Side-chain swaps in a minibinder against a DUF3942 family protein

The target is a DUF3942 family protein from the Bacillus cereus group.

Target sequence: MDEFQVKFAEKVKEVLGEDMDEKIIKEGHSTLISNYLSPIREKIGTVKKEEEYGFVITNWSSSIKINDTWLSTDTNVVDNSIRIVNHLENGTEEIDKIIVKNGKLFSEKQEKEFDTEMFKSYLKEIFNGILS

Starting binder: SRKEKILFQELFDRLNDVLREANYPKSFKIKAAVQLIMAENDDLEDIFEALEDYLNKEEVIKEMKKYGVDKEKLLKVVDDIQEKLNQ

Predicted complex (target, then binder):
Amino acid sequence: MDEFQVKFAEKVKEVLGEDMDEKIIKEGHSTLISNYLSPIREKIGTVKKEEEYGFVITNWSSSIKINDTWLSTDTNVVDNSIRIVNHLENGTEEIDKIIVKNGKLFSEKQEKEFDTEMFKSYLKEIFNGILS
Amino acid sequence: SRKEKILFQELFDRLNDVLREANYPKSFKIKAAVQLIMAENDDLEDIFEALEDYLNKEEVIKEMKKYGVDKEKLLKVVDDIQEKLNQ
């Protein structure tokens, strides 16, 4: 591409926004959440109290239930976000909402770039009763 | 398409709403199956068929009754979204 073609395309993307947000949010869930969870599920394997345990991982969602503690991550493909949700008897509590900001994954709660370390901190918070 | 994305998201949200009304957290097994069905199929028509097949299995019907999961509400959601897709 010549220099004008590049500048023109970049300007159009800047003015109109590019439709890359869906790709960014889906890859974000896969890379930062699903890939972190997969080795954990593998290491656990099977348990004796199977009724108290569930661990589902897909590219765009996950659900982890241990005893009465149930955390989920769900990608919304309409608004291009990831909701991290704690499930309680009387409803749900949104732990965080991850959005696409400036082409990057951004945590609304922490007001900074979302990464696997932040997700790990949510796991520690929610499953603290088991970890301690 | 955008219409299909919107209907996919509505299907997921409404199914989860029905499942949350049930015997929490015992409905997890059925929610997990719904998540997998929606993740493993490439389009809504395949998803509708897979969900209907799953929800009509004898062992799943027993699980739904045991945990207070409303099968008819779940199937109504599937039917509603399918109707919207065909409009």

All structures and outcomes here are computed predictions that have not been checked by measurement.

The first mutant combines I to E at position 6, P to L at 25 and I to V at 61, and the predicted call on binding is neutral. Binder L25 lies against target D68 and E89, where proline touched K65. E6 settles onto target V78, and V61 stays off the interface. The starting binder remains the reference, the design to beat.

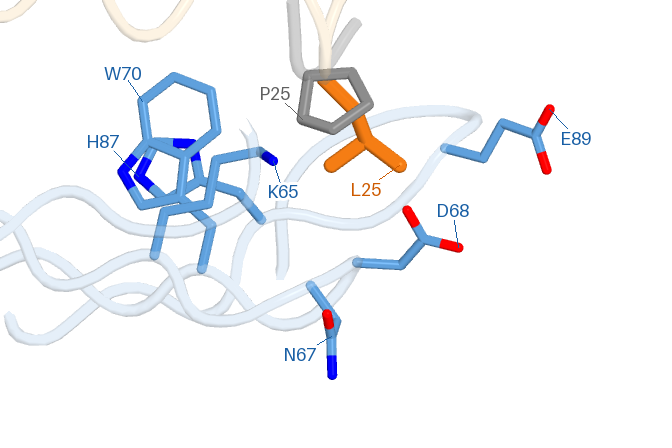
P to L at position 25 near target K65, D68 and E89, with the old side chain gray, the new one orange and target residues blue. Each close-up shows one of several predicted models, with close polar atoms joined by dashes; the description keeps to bonds found in a majority of the models.

Relative to the reference, R to M at position 2, F to K at 12 and Y to I at 24 give a roughly equivalent predicted binder. K12 trades packing on target W60 for a salt bridge to target D74 and a hydrogen bond to the T75 backbone. I24 keeps target W70 but loses H87, L88 and E89. Gain and loss may cancel, and nothing is kept.

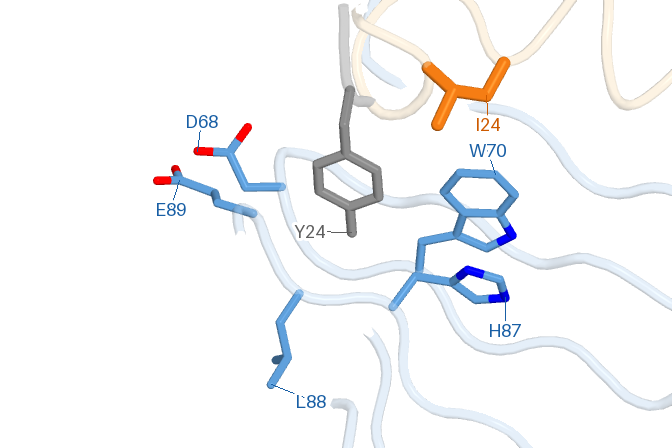
Y to I at position 24, with target W70, H87, L88 and E89.

Swapping Q to E at position 9, F to M at 28 and A to L at 39 is expected to lower affinity sharply. No reliable bound arrangement emerges, so there are no new contacts to read. Q9 had held target N76, V77 and V78, while F28 covered a patch including target V56 and W70. Any of the swaps could be responsible.

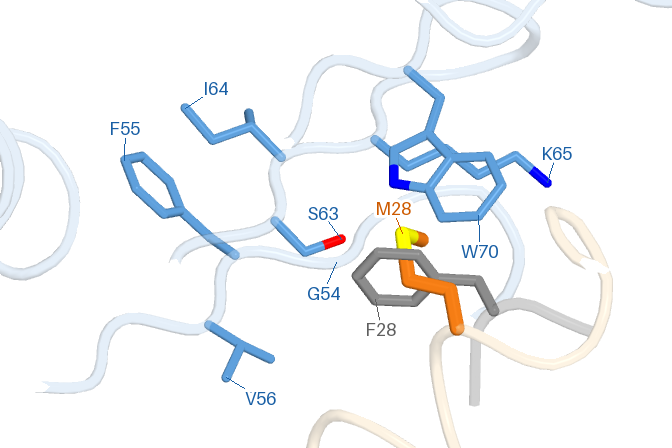
F to M at position 28, with target V56, S63, K65 and W70.

The mutant with F to K at position 12, P to L at 25 and E to K at 49 looks like an improvement in the model. K12 again leaves target W60 to engage D74 and the T75 backbone, L25 shifts from target K65 to D68, and K49 makes no lasting contact. The salt bridge may pay off now that binder Y24 is retained. This becomes the reference.

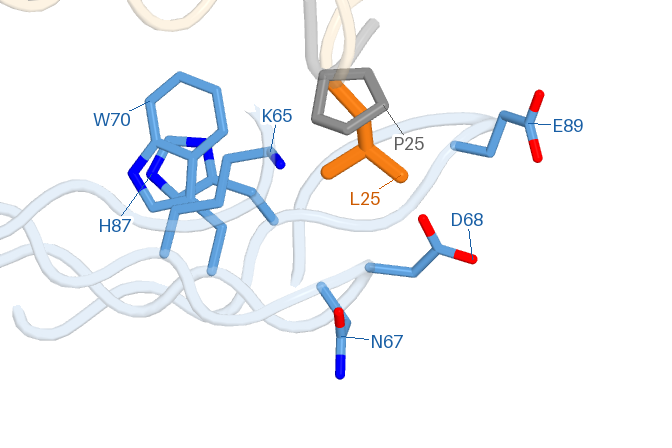
P to L at position 25, with target K65, D68 and W70.

Carrying K to L at position 12, N to S at 23 and L to K at 25, the modeled complex appears less stable than the reference. Leucine cannot pair with target D74 and loses its hold there, which is the likeliest cause. K25 still touches target D68, and binder position 23 stays clear of the target.

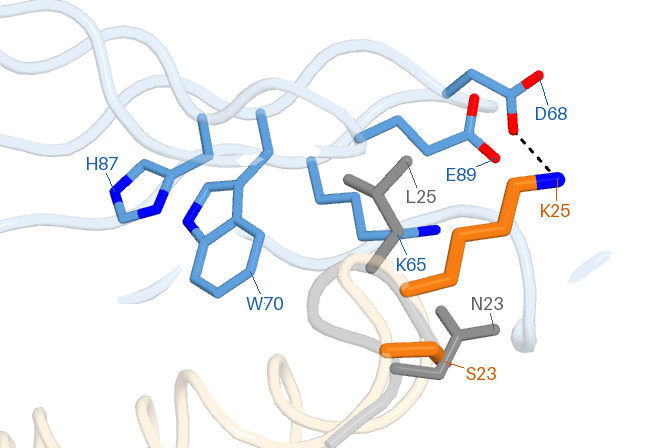
L to K at position 25 and N to S at 23, with target K65, D68 and E89.

When K to M at position 5, K to P at 12 and L to Y at 25 are modeled, the complex is strongly destabilized. The binder cannot be placed with confidence. The two lysines had supplied salt bridges to target D19, E22 and D74, and proline may also distort the binder's first helix.

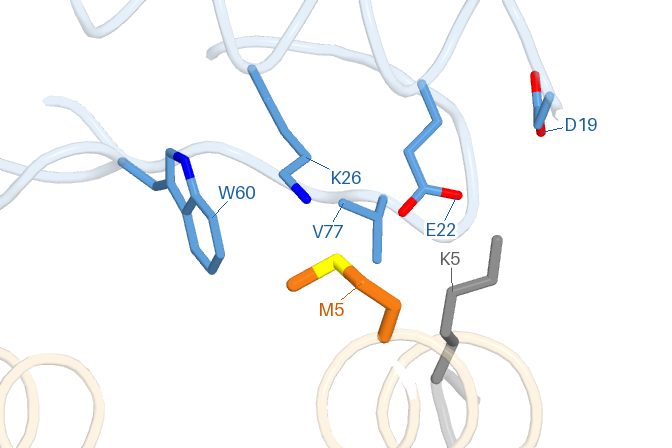
K to M at position 5, with target D19, E22 and V77.

For S to N at position 27, K to F at 31 and L to I at 36, the predicted call is favorable. F31 contacts target S63 as well as W70, and its ring plausibly suits that tryptophan better than lysine does. I36 keeps target V56, and N27 makes no lasting contact. Nearby, the binder's L25 backbone gains a hydrogen bond to target K65. All three swaps enter the reference.

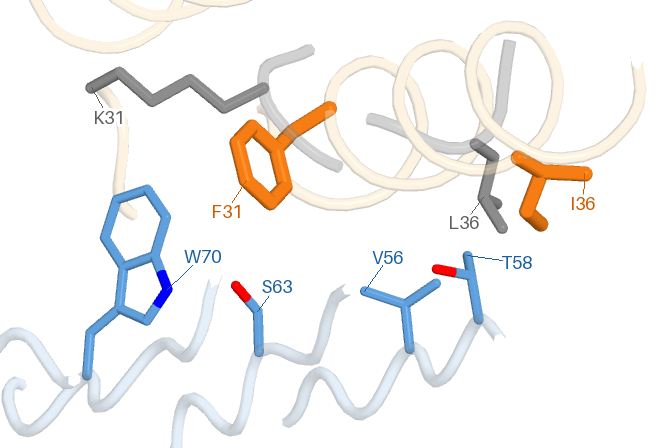
K to F at position 31 and L to I at 36, with target V56, S63 and W70.

Against that reference, Q to D at position 9, K to Y at 12 and Y to L at 24 make a much poorer predicted binder. The shorter D9 bonds to target N76 instead of the V77 backbone. Y12 hydrogen bonds to target D74 but offers no positive charge, while L24 still touches target W70. The losses on the binder's first helix probably matter most.

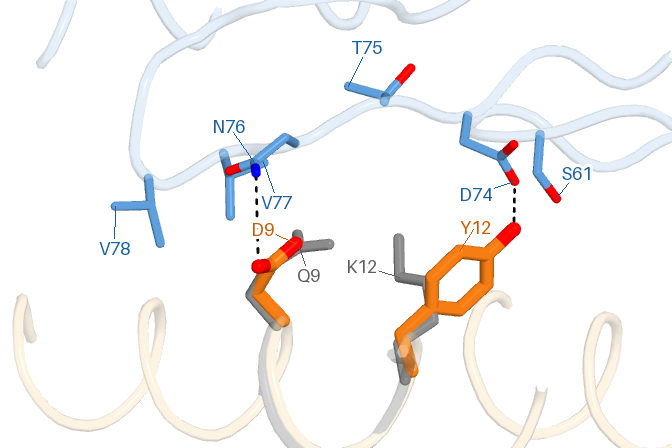
Q to D at position 9 and K to Y at 12, with target D74, N76 and V77.

Putting I to E at position 6, K to D at 12 and L to T at 25 into the binder is expected to lower affinity greatly. D12 loses contact, presumably repelled by target D74. E6 still meets target V78, and T25 keeps the backbone bond to target K65 but no longer packs against it.

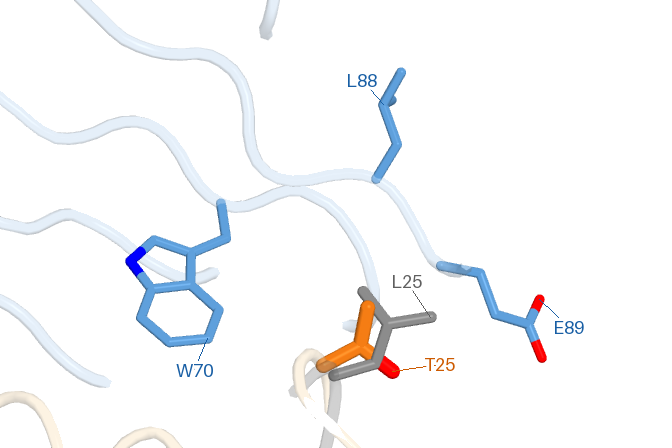
L to T at position 25, with the old binder laid onto the new pose near target W70, L88 and E89.

Honestly, the mutant with N to Q at position 16, V to I at 34 and F to I at 48 looks like a wash in the model. The longer Q16 reaches target D74, while neither isoleucine engages the target. Possibly offsetting that new hydrogen bond, binder L25 loses its bond to target K65, and binder R20 sits near the like-charged target R83. The reference stands.

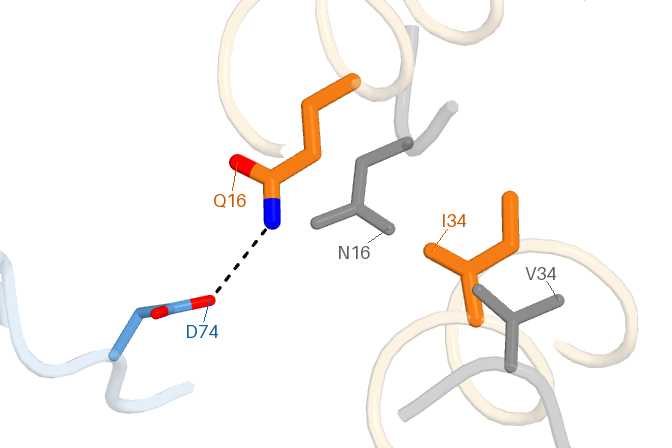
N to Q at position 16 and V to I at 34, with target D74.

With I to L at position 6, K to M at 12 and L to R at 25, the computed complex appears less stable than the reference. L6 keeps target V78, and R25 exchanges target K65 for hydrogen bonds to the D68 and H87 backbones. That apparently cannot make up for M12 letting go of target D74 and T75.

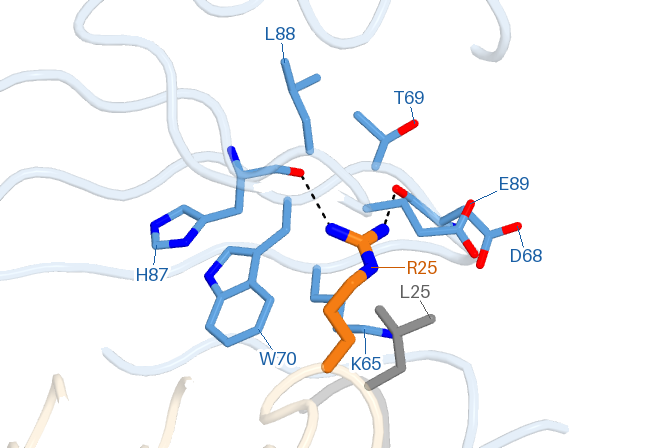
L to R at position 25, with target K65, D68, W70 and H87.

When R to L at position 20, Y to F at 24 and A to E at 32 are modeled, the complex is heavily destabilized. L20 touches target W70 but forfeits arginine's bonds to the target L88 and G91 backbones. F24 stays on target W70. E32 presses a charge against the hydrophobic target V56, where shedding water is probably costly.

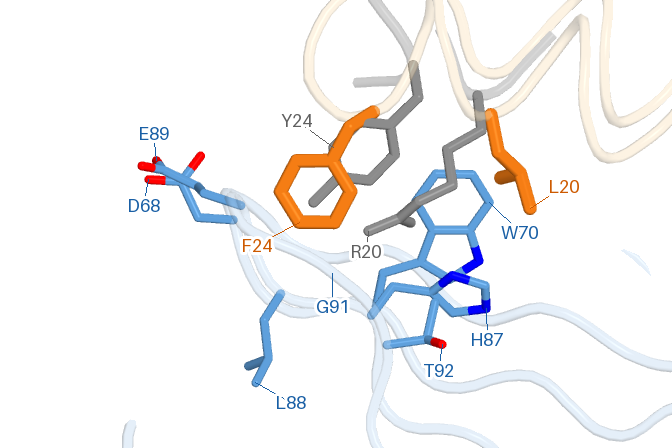
R to L at position 20 and Y to F at 24, with target W70, L88 and G91.

For F to L at position 8, K to H at 12 and F to W at 28, the predicted call is strongly unfavorable. L8 no longer reaches target V77. H12, probably mostly uncharged, hydrogen bonds to target D74 without a salt bridge. The bulkier W28 gains target W70 but loses F55 and V56. Each swap may contribute.

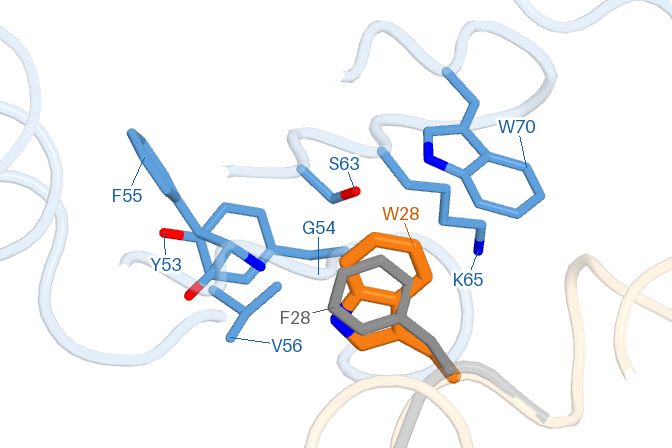
F to W at position 28, with target F55, V56, K65 and W70.

Relative to the reference, N to Q at position 16, R to E at 20 and F to H at 28 make a better predicted binder. Q16 adds its hydrogen bond to target D74. E20 bonds to the target backbone at T92 instead of L88 and G91, and may relieve the repulsion from target R83 suggested earlier. H28 covers a smaller patch, target K65 and W70, while binder L25 gains target H87, L88 and E89. This is the new reference.

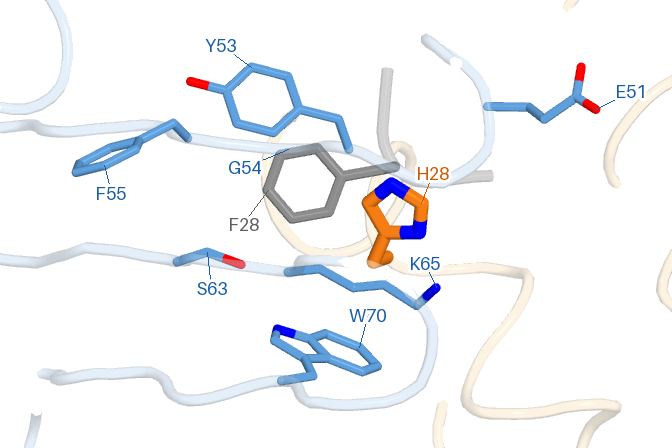
F to H at position 28, with target G54, S63, K65 and W70.

Swapping Y to E at position 24, H back to F at 28 and F to I at 48 is expected to leave affinity about intact. E24 gives up target W70, H87 and T92 and only grazes E89, whereas F28 regains target G54 and S63. I48 stays off the interface. The effects may balance or simply be small, and the reference is unchanged.

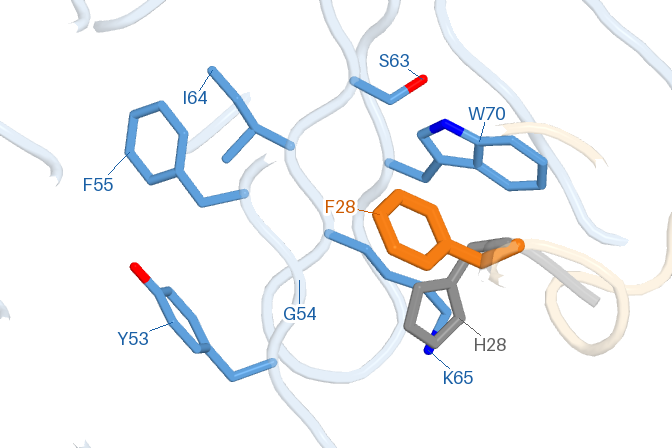
H to F at position 28, with target G54, S63, K65 and W70.

The mutant with L to F at position 25, F to Y at 31 and A to L at 39 looks like a big step backward in the model. F25 loses the backbone bond to target K65, Y31 loses target S72, and L39 meets target W60 instead of T58. Binder Q35 also lets go of target S61, S62 and D74, suggesting that the added bulk unseats the second helix.

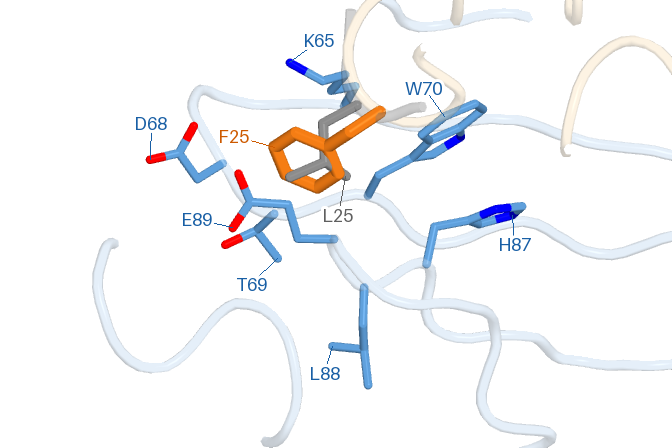
L to F at position 25, with target K65, D68, L88 and E89.

The best design overall is the fourteenth mutant, carrying K12, Q16, E20, L25, N27, H28, F31, I36 and K49. It is predicted to bind far better than the start, with a confidently modeled interface.

Its sequence: SRKEKILFQELKDRLQDVLEEANYLKNHKIFAAVQIIMAENDDLEDIFKALEDYLNKEEVIKEMKKYGVDKEKLLKVVDDIQEKLNQ

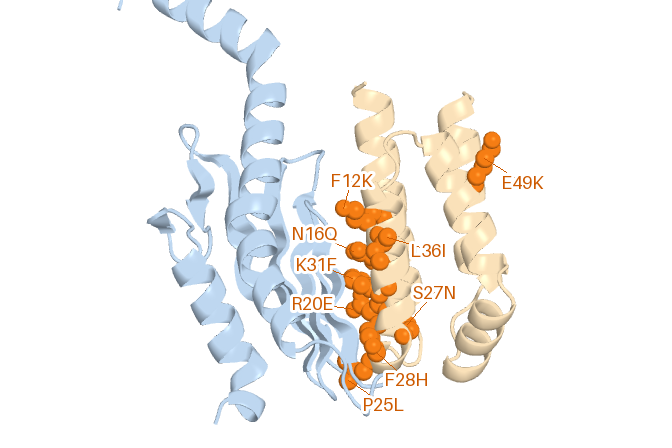
The whole final complex, with the target pale blue, the binder pale orange and side chains that differ from the start as orange spheres.

Since swaps always come in groups, preferences at single positions are inferences. On the binder's first helix, the predictions most clearly favor lysine at 12, facing target D74: every mutant that replaces it fares worse. They also favor keeping K5 against target E22, and F8 and Q9 around target V77. Q16 and E20 supply further hydrogen bonds in the best design.

On the second helix, the predictions favor leucine at 25, phenylalanine at 31 against target W70, and histidine or phenylalanine at 28. Polar Q35 sits between small alanines at 32 and 39, with an aliphatic residue at 36 on target V56. Position 24 seems more forgiving. The swaps to avoid, each seen only in much poorer predicted binders, include acids at 9, 12 or 32, proline at 12, methionine or tryptophan at 28, aromatics at 25 and leucine at 39.